Student: The target is an mRNA interferase from the Terrabacteria group, with this sequence: MRKGEIWLINLDPTIGAEIRKTRPAVIVNDDAIGILPLRVIVPFTDWKDRYSVAPWMVKVEPHAGNGLAKTSAADAFQIRSLSTERIINRLGTLSSYKLEEILNAIESVLGR

The starting design is a 65-residue minibinder: GEEDAEFFAQQAEFFRRMAIRYARSSPEKQRDAEELARIAQKAANGDTSDKPRALELYERLKRNQ

Predicted structure:
């Protein structure tokens, strides 16, 4: 479970506006902090047209290497640390370019 | 819908805060962020007619750093 990999992850249970269900997510924590049984992830949701100008939303198209079935949005505002017990199976890996866009979106959420 | 209005209101506030951050470092980015905030606020109020301009400005904002 390494930075930039996309995994199917069970996000339930949740409360309120927290994105829920079992869905794809990308691992974004540095590999050096990966001994503990935790990962920091950014989940995907279906792409919607209104996301196109939202700095915390990154469009990701299905690609041979990433395992996504449809055009998706990485929602950096839904970033969370979670137990590796929630992580089910590997779907693929993001390109370095797309991972960098998502890291920039996280920085925008954090005000950096 | 109502969820769309909240989404655009959050977008507007995000760009207002970006404009504040750019105020002393990049007048061009400040102006683009201010216009994006205005467009997003109009969209929050139901007027999405400036979406093509918002897309142009957002791409320019990303390119300039």
């Amino acid at each position: 479970m390494r930075k930039g990999e996309i995994w199917l992850i069970n996000l339930d249970p949740t409360i309120g506006a927290e994105i829920r269900k079992t869905r794809p997510a990308v691992i974004v924590n540095d590999d050096a902090i990966g001994i503990l049984p935790l990962r920091v992830i950014v989940p995907f949701t279906d792409w919607k047209d209104r996301y196109s100008v939202a700095p915390w939303m990154v469009k990701v198209e299905p690609h041979a290497g990433n395992g996504l079935a449809k055009t998706s949005a990485a929602d950096a505002f839904q970033i969370r640390s979670l137990s590796t017990e929630r992580i089910i199976n590997r779907l693929g890996t993001l390109s370095s370019y797309k991972l960098e866009e998502i890291l920039n979106a996280i920085e925008s959420v954090l005000g950096r | 819908g109502e969820e769309d209005a909240e989404f655009f209101a959050q977008q507007a506030e995000f760009f207002r805060r970006m404009a504040i951050r750019y105020a002393r470092s990049s007048p061009e980015k400040q102006r683009d962020a201010e216009e994006l905030a205005r467009i997003a606020q109009k969209a929050a109020n139901g007027d999405t007619s400036d979406k093509p301009r918002a897309l142009e400005l957002y791409e320019r904002l990303k390119r300039n750093q």

How does it sit?

Tutor: Its first and third helices meet the target's stretch from D49 to M57. On the first, F7 lies against target R50, Y51, A54, W56 and M57, while Q10, F14 and F15 help cover the V53 to W56 loop. The third touches target S52, V53 and P55. Binder D4 and K51 form salt bridges with target R50 and D49, respectively. Every structure and outcome here comes from computation, with nothing measured in a lab.

Student: What does R21->F do, on the binder's first helix?

Tutor: It is a predicted loss. R21 only grazes target G111, yet with phenylalanine the binder has no reliable placement. So faint a contact does not explain that, and R21 stays.

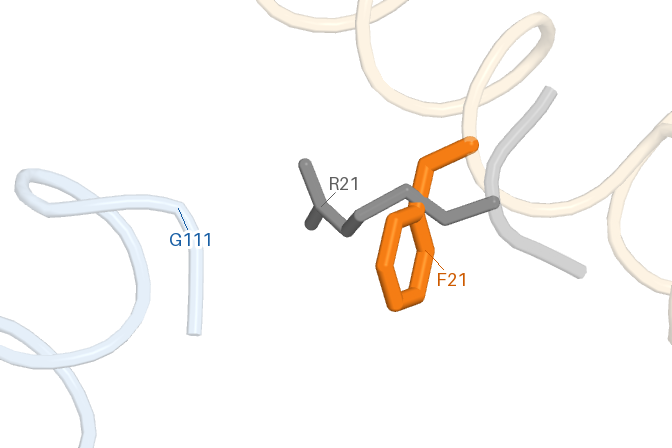
R21->F beside target G111, with the old side chain gray, the new one orange and target residues blue. The close-ups each come from a single predicted structure, whose polar contacts are dashed; some don't hold up in repeat predictions, and the text doesn't count them.

Student: And D4->E, in the loop before that helix?

Tutor: The prediction is essentially unchanged, so D4 stays. The longer acid gives up the salt bridge and just brushes target R50, while binder Q11 gains a hydrogen bond to the target's V53 backbone. That salt bridge may be dispensable.

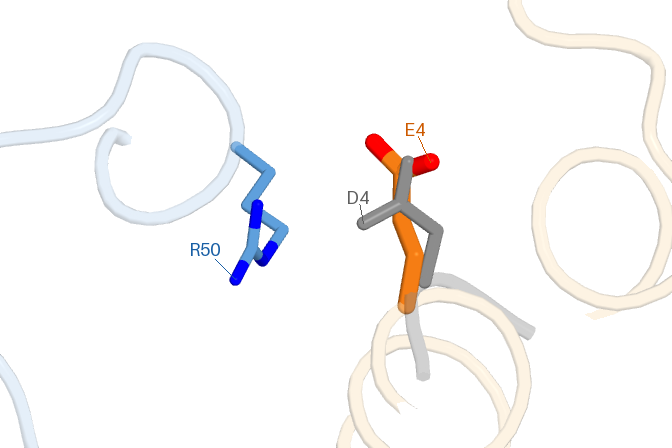
D4->E near target R50.

Student: What about F14->M, in the first helix?

Tutor: This mutant is predicted to bind better and becomes the best design so far. Phenylalanine lies against target P55, W56 and S108, and methionine keeps the latter two. Binder Q11 picks up target A54, while binder Y58 leaves P55. A flexible hydrophobic chain may fit beside W56 more easily than a rigid ring.

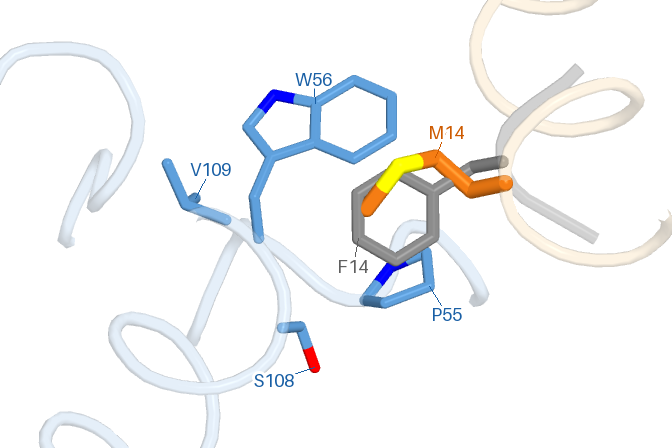
F14->M among target P55, W56, S108 and V109.

Student: Suppose we combine F8->Y, Q10->E and R21->E on that design.

Tutor: That gives a large predicted loss, and none is kept. Beforehand, F8 rests on target R50, Q10 on W56, and R21 now hydrogen-bonds to the G111 backbone. The mutant has no dependable pose, and this result cannot tell us which substitution is responsible.

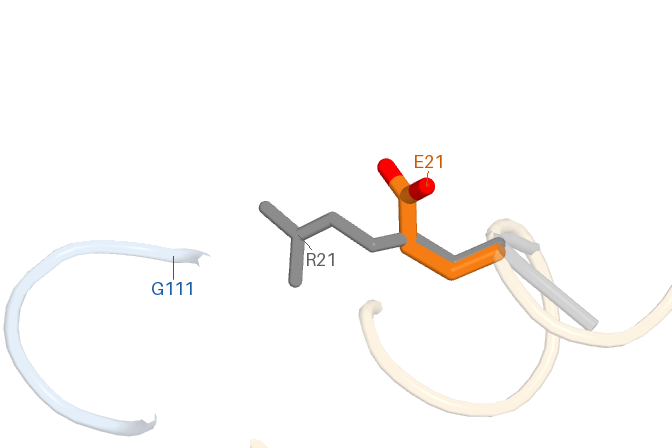
R21->E near target G111, with the mutant laid onto the earlier design's pose.

Student: How does D4->F fare?

Tutor: It is predicted to bind worse and is set aside. The ring packs on target R50 in place of the salt bridge, and binder Q11 trades its contact with target A54 for a hydrogen bond to the V53 backbone. Glutamate also loses the bridge, without penalty, so the cause is unclear.

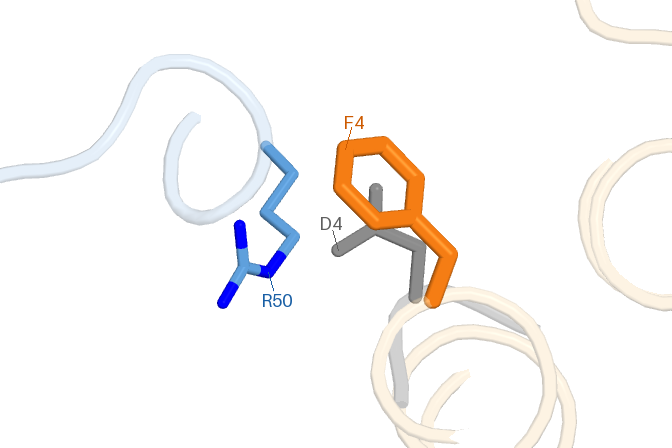
D4->F beside target R50.

Student: What happens with Q10->H?

Tutor: Predicted binding falls sharply. Glutamine lies against target W56, whereas histidine leaves the complex without a convincing arrangement. Perhaps the compact ring cannot reproduce the way glutamine meets the tryptophan.

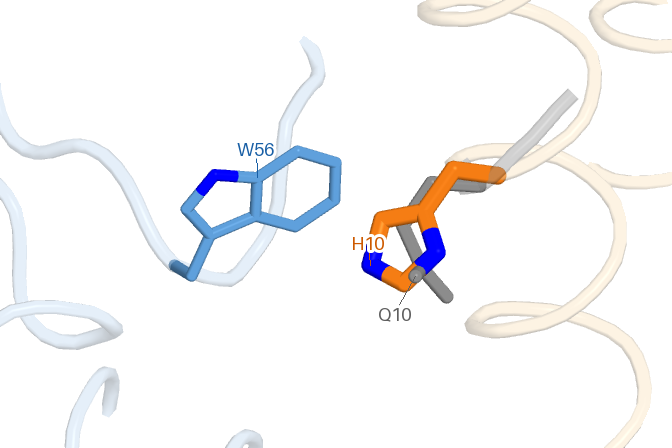
Q10->H next to target W56.

Student: And Q10->F together with R21->S?

Tutor: The pair is a predicted loss, so neither is kept. F10 holds target W56 and reaches F77, and binder M18 gains target P55. But S21 loses the hydrogen bond to target G111 and only skims R112. New hydrophobic contacts do not guarantee a gain, though either substitution could be at fault.

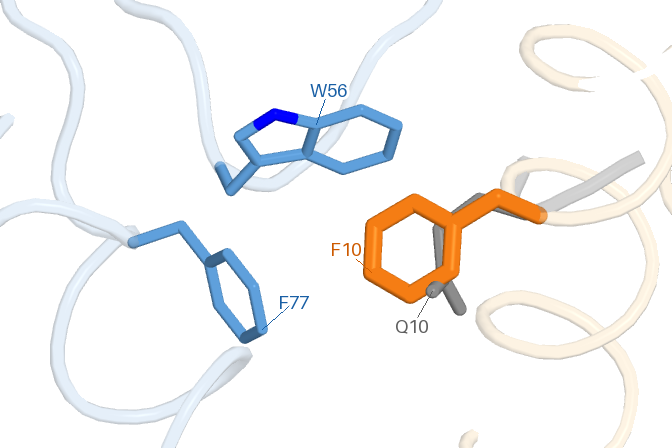
Q10->F with target W56 and F77.

Student: What does Q10->E do by itself?

Tutor: It is predicted to bind far worse, with no trustworthy pose to replace the glutamine's packing on target W56. Glutamate has nearly the same shape, so a negative charge, or loss of the amide, is probably unwelcome here. This alone could account for the earlier triple mutant's result.

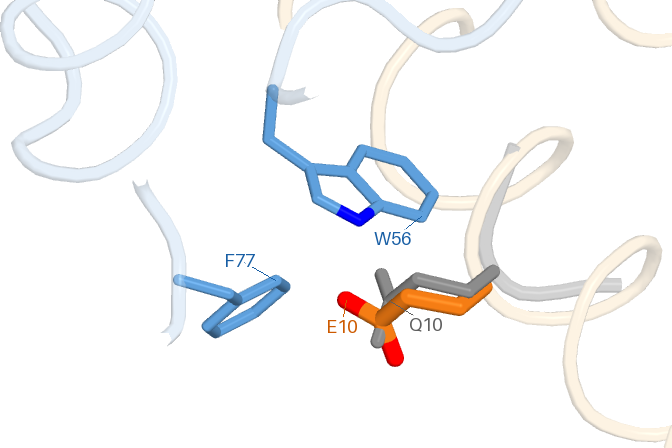
Q10->E near target W56 and F77.

Student: How about F7->L, Q10->R and M14->F together?

Tutor: A large predicted loss follows, and the binder finds no settled position. All three original residues touch target W56, and F7 also spans R50, Y51, A54 and M57. Reshaping so much around one tryptophan may be too disruptive, but the effects cannot be separated.

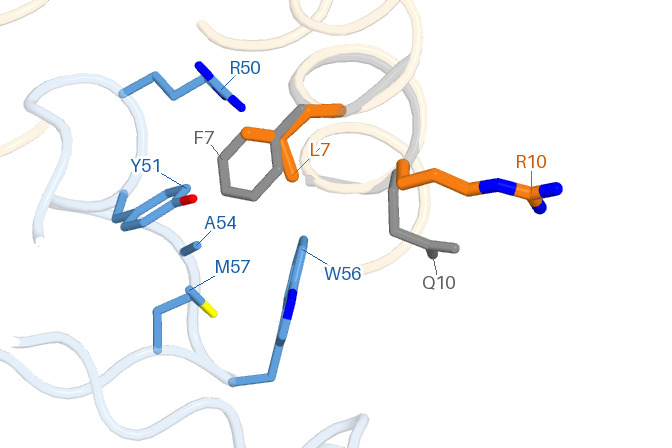
F7->L and Q10->R by target R50, Y51, A54, W56 and M57, with the mutant laid onto the earlier design's pose.

Student: What if F8->Y is paired with L55->E, on the third helix?

Tutor: That is a predicted gain, and both enter the best design so far. Y8 rests on target R50 as phenylalanine does. L55 packs on target S52 and V53, whereas E55 packs on S52 and hydrogen-bonds to it. Binder K51 also gains packing against target D49. A carboxylate suits a serine hydroxyl, which may explain the gain, although neither substitution is tested alone.

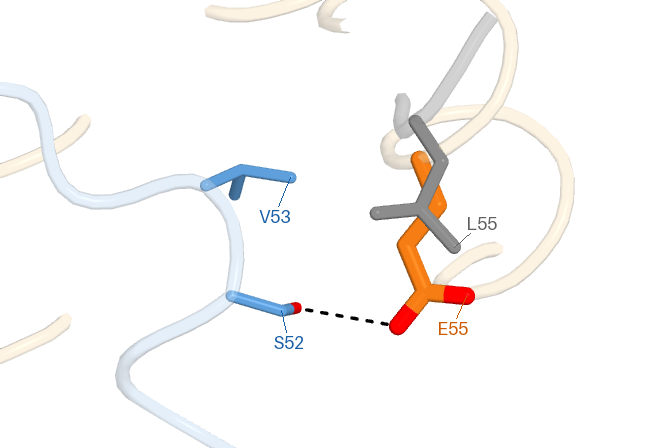
L55->E beside target S52 and V53.

Student: From there, what does Y8->D do?

Tutor: The mutant is predicted to bind much worse, and its placement becomes uncertain. An acid might seem a natural partner for target R50, but both phenylalanine and tyrosine pack against that arginine. Short aspartate probably cannot replace their broad surface, so Y8 stays.

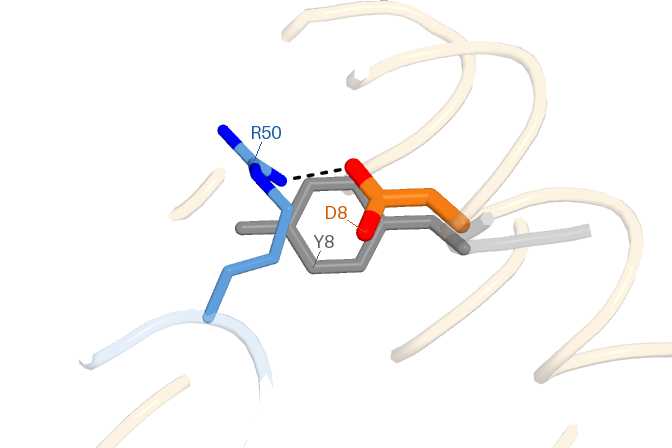
Y8->D near target R50.

Student: And F7->E with F15->V?

Tutor: Together they bring a large predicted loss, with no clear pose. F7 covers the patch around target Y51 and W56, and F15 covers V53 and P55. Replacing one ring with a charge and shrinking the other plausibly strips away hydrophobic cover, though their shares are unknown.

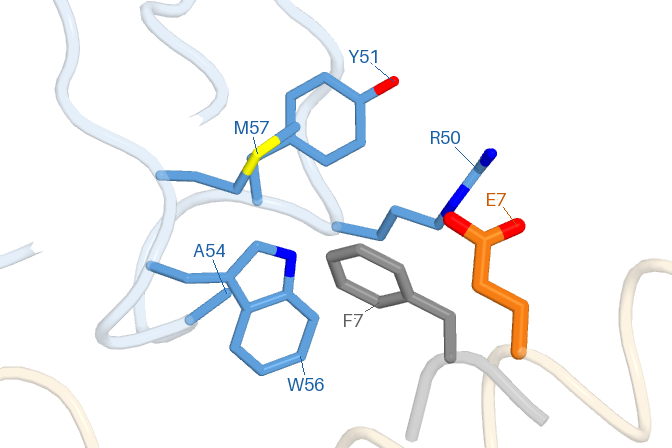
F7->E by target R50, Y51, A54, W56 and M57, with the mutant laid onto the earlier design's pose.

Student: What comes of K29->L, D50->E and Y58->W?

Tutor: Predicted binding improves, and all three join the best design so far. Binder positions 29, in the second helix, and 50, in a loop, make no lasting target contact before or after. Y58 touches target V53, and the larger W58 also reaches P55, while binder Q11 loses V53. Covering the proline is a plausible reason, but the other substitutions could contribute indirectly.

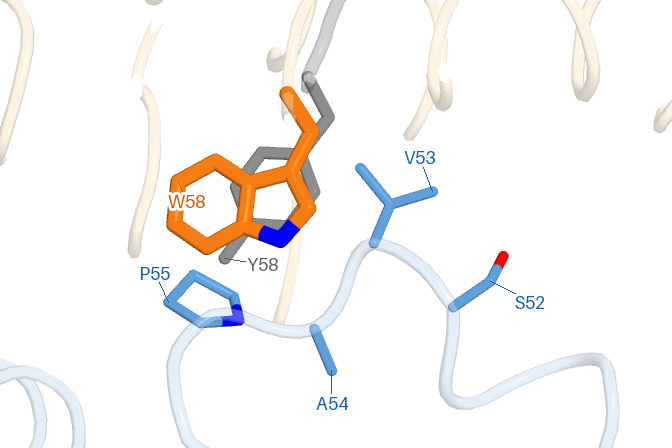
Y58->W alongside target S52, V53, A54 and P55.

Student: What does D4->F do in this background?

Tutor: Here it is a predicted gain, and F4 is carried forward. The ring again replaces the salt bridge with packing on target R50. This time binder M18 gains target P55 and binder E55 gains V53, while F7 loses M57. The same substitution is a predicted loss earlier, so its value evidently depends on the rest of the binder, perhaps including nearby Y8.

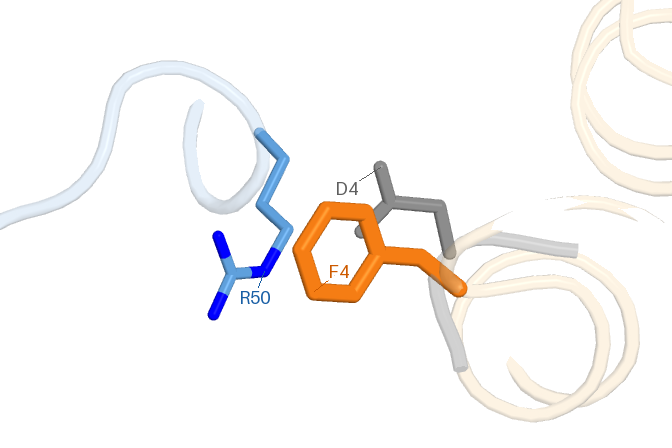
D4->F against target R50.

Student: And E55->F?

Tutor: It is predicted to bind far worse, so E55 stays. Phenylalanine still touches target S52, but loses the hydrogen bond and the V53 contact. Binder K51 also loses its packing and backbone hydrogen bond with target D49. Along with the earlier leucine, this suggests that the position prefers a polar partner for S52.

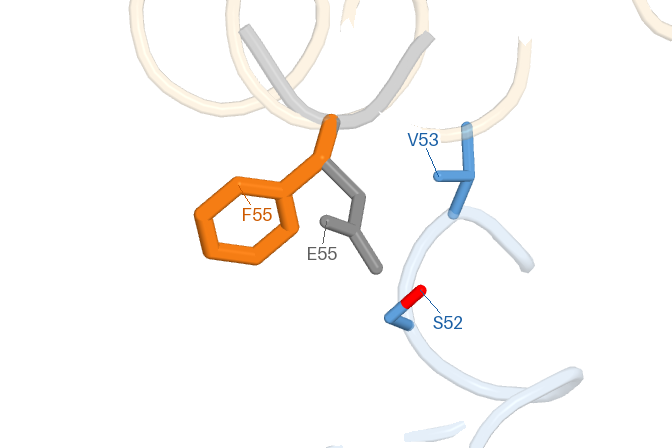
E55->F near target S52 and V53.

Student: What about F7->W, Q10->L and W58->Y?

Tutor: The combination is a large predicted loss and is dropped. W7 touches the same target residues as F7, L10 keeps W56 and adds F77, and Y58 retains V53 but gives up P55. Uncovering the proline may hurt, as may extra bulk at 7 or the missing amide at 10, but no single cause is isolated.

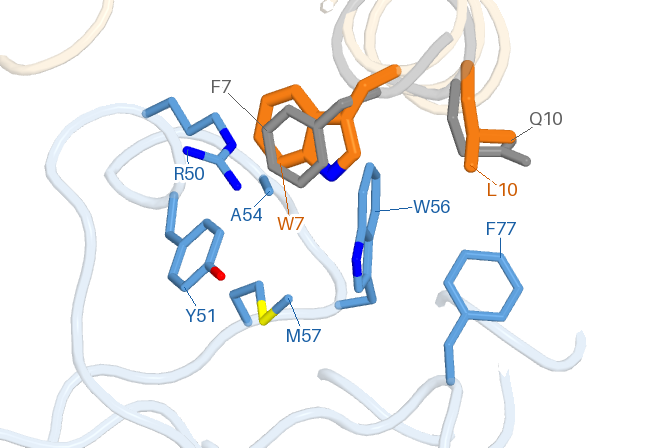
F7->W and Q10->L among target R50, Y51, A54, W56, M57 and F77.

Student: And F4->Q with Q10->M?

Tutor: This mutant is predicted to bind worse, and neither substitution is kept. Q4 scarcely reaches target R50, where the ring packs against it. M10 still lies on target W56, and binder R21 gains packing on G111. Reduced cover of R50 could be responsible, as could replacing the glutamine at 10.

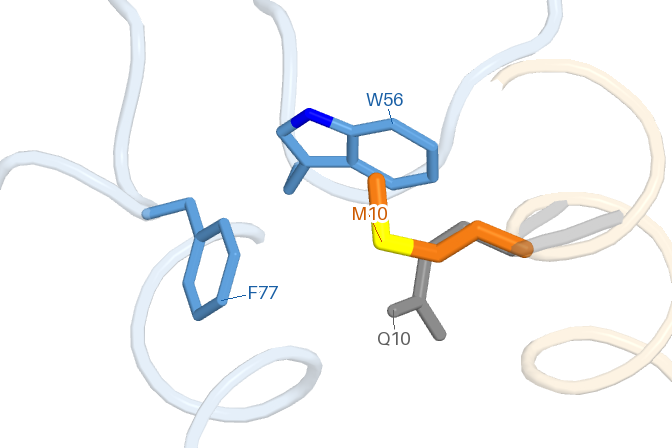
Q10->M beside target W56 and F77.

Student: Which design comes out best overall?

Tutor: The one carrying D4->F, F8->Y, F14->M, K29->L, D50->E, L55->E and Y58->W. It is predicted to bind far better than the start, with a confidently modelled interface. Its sequence is: GEEFAEFYAQQAEMFRRMAIRYARSSPELQRDAEELARIAQKAANGDTSEKPRAEELWERLKRNQ

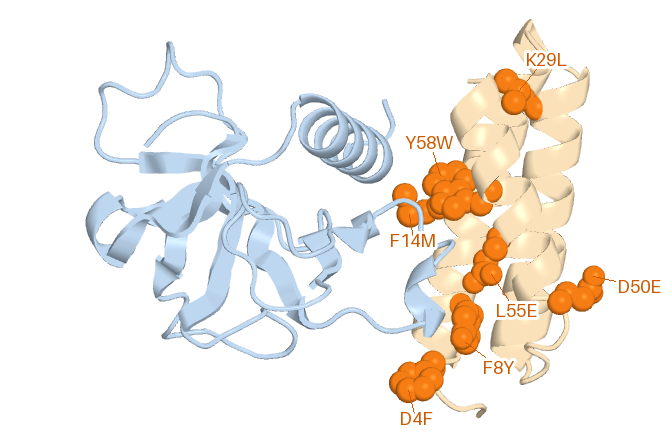
The final complex, with the target pale blue, the binder pale orange and side chains that differ from the start as orange spheres.

Student: So what does this target want from a binder?

Tutor: The predictions favor hydrophobic cover over target R50 to W56, with a few well-placed polar groups. On the binder, that means F7 across target R50, Y51, A54 and W56, and an aromatic ring at 8 against R50. F4 helps there too, but only in the later background. Flexible M14 suits target P55, W56 and S108, while F15, M18 and W58 share the V53 and P55 surface.

Among the binder's polar residues, the predictions favor glutamine at 10 against target W56, since every mutant replacing it fares worse, though often with other substitutions present. E55 hydrogen-bonds to target S52, and Q11 and K51 to the backbones of target R50 and D49, respectively.

They argue against aspartate at 8, glutamate or histidine at 10, and phenylalanine at 21 or 55. Changing F7 also looks risky, although that evidence comes only from combined substitutions.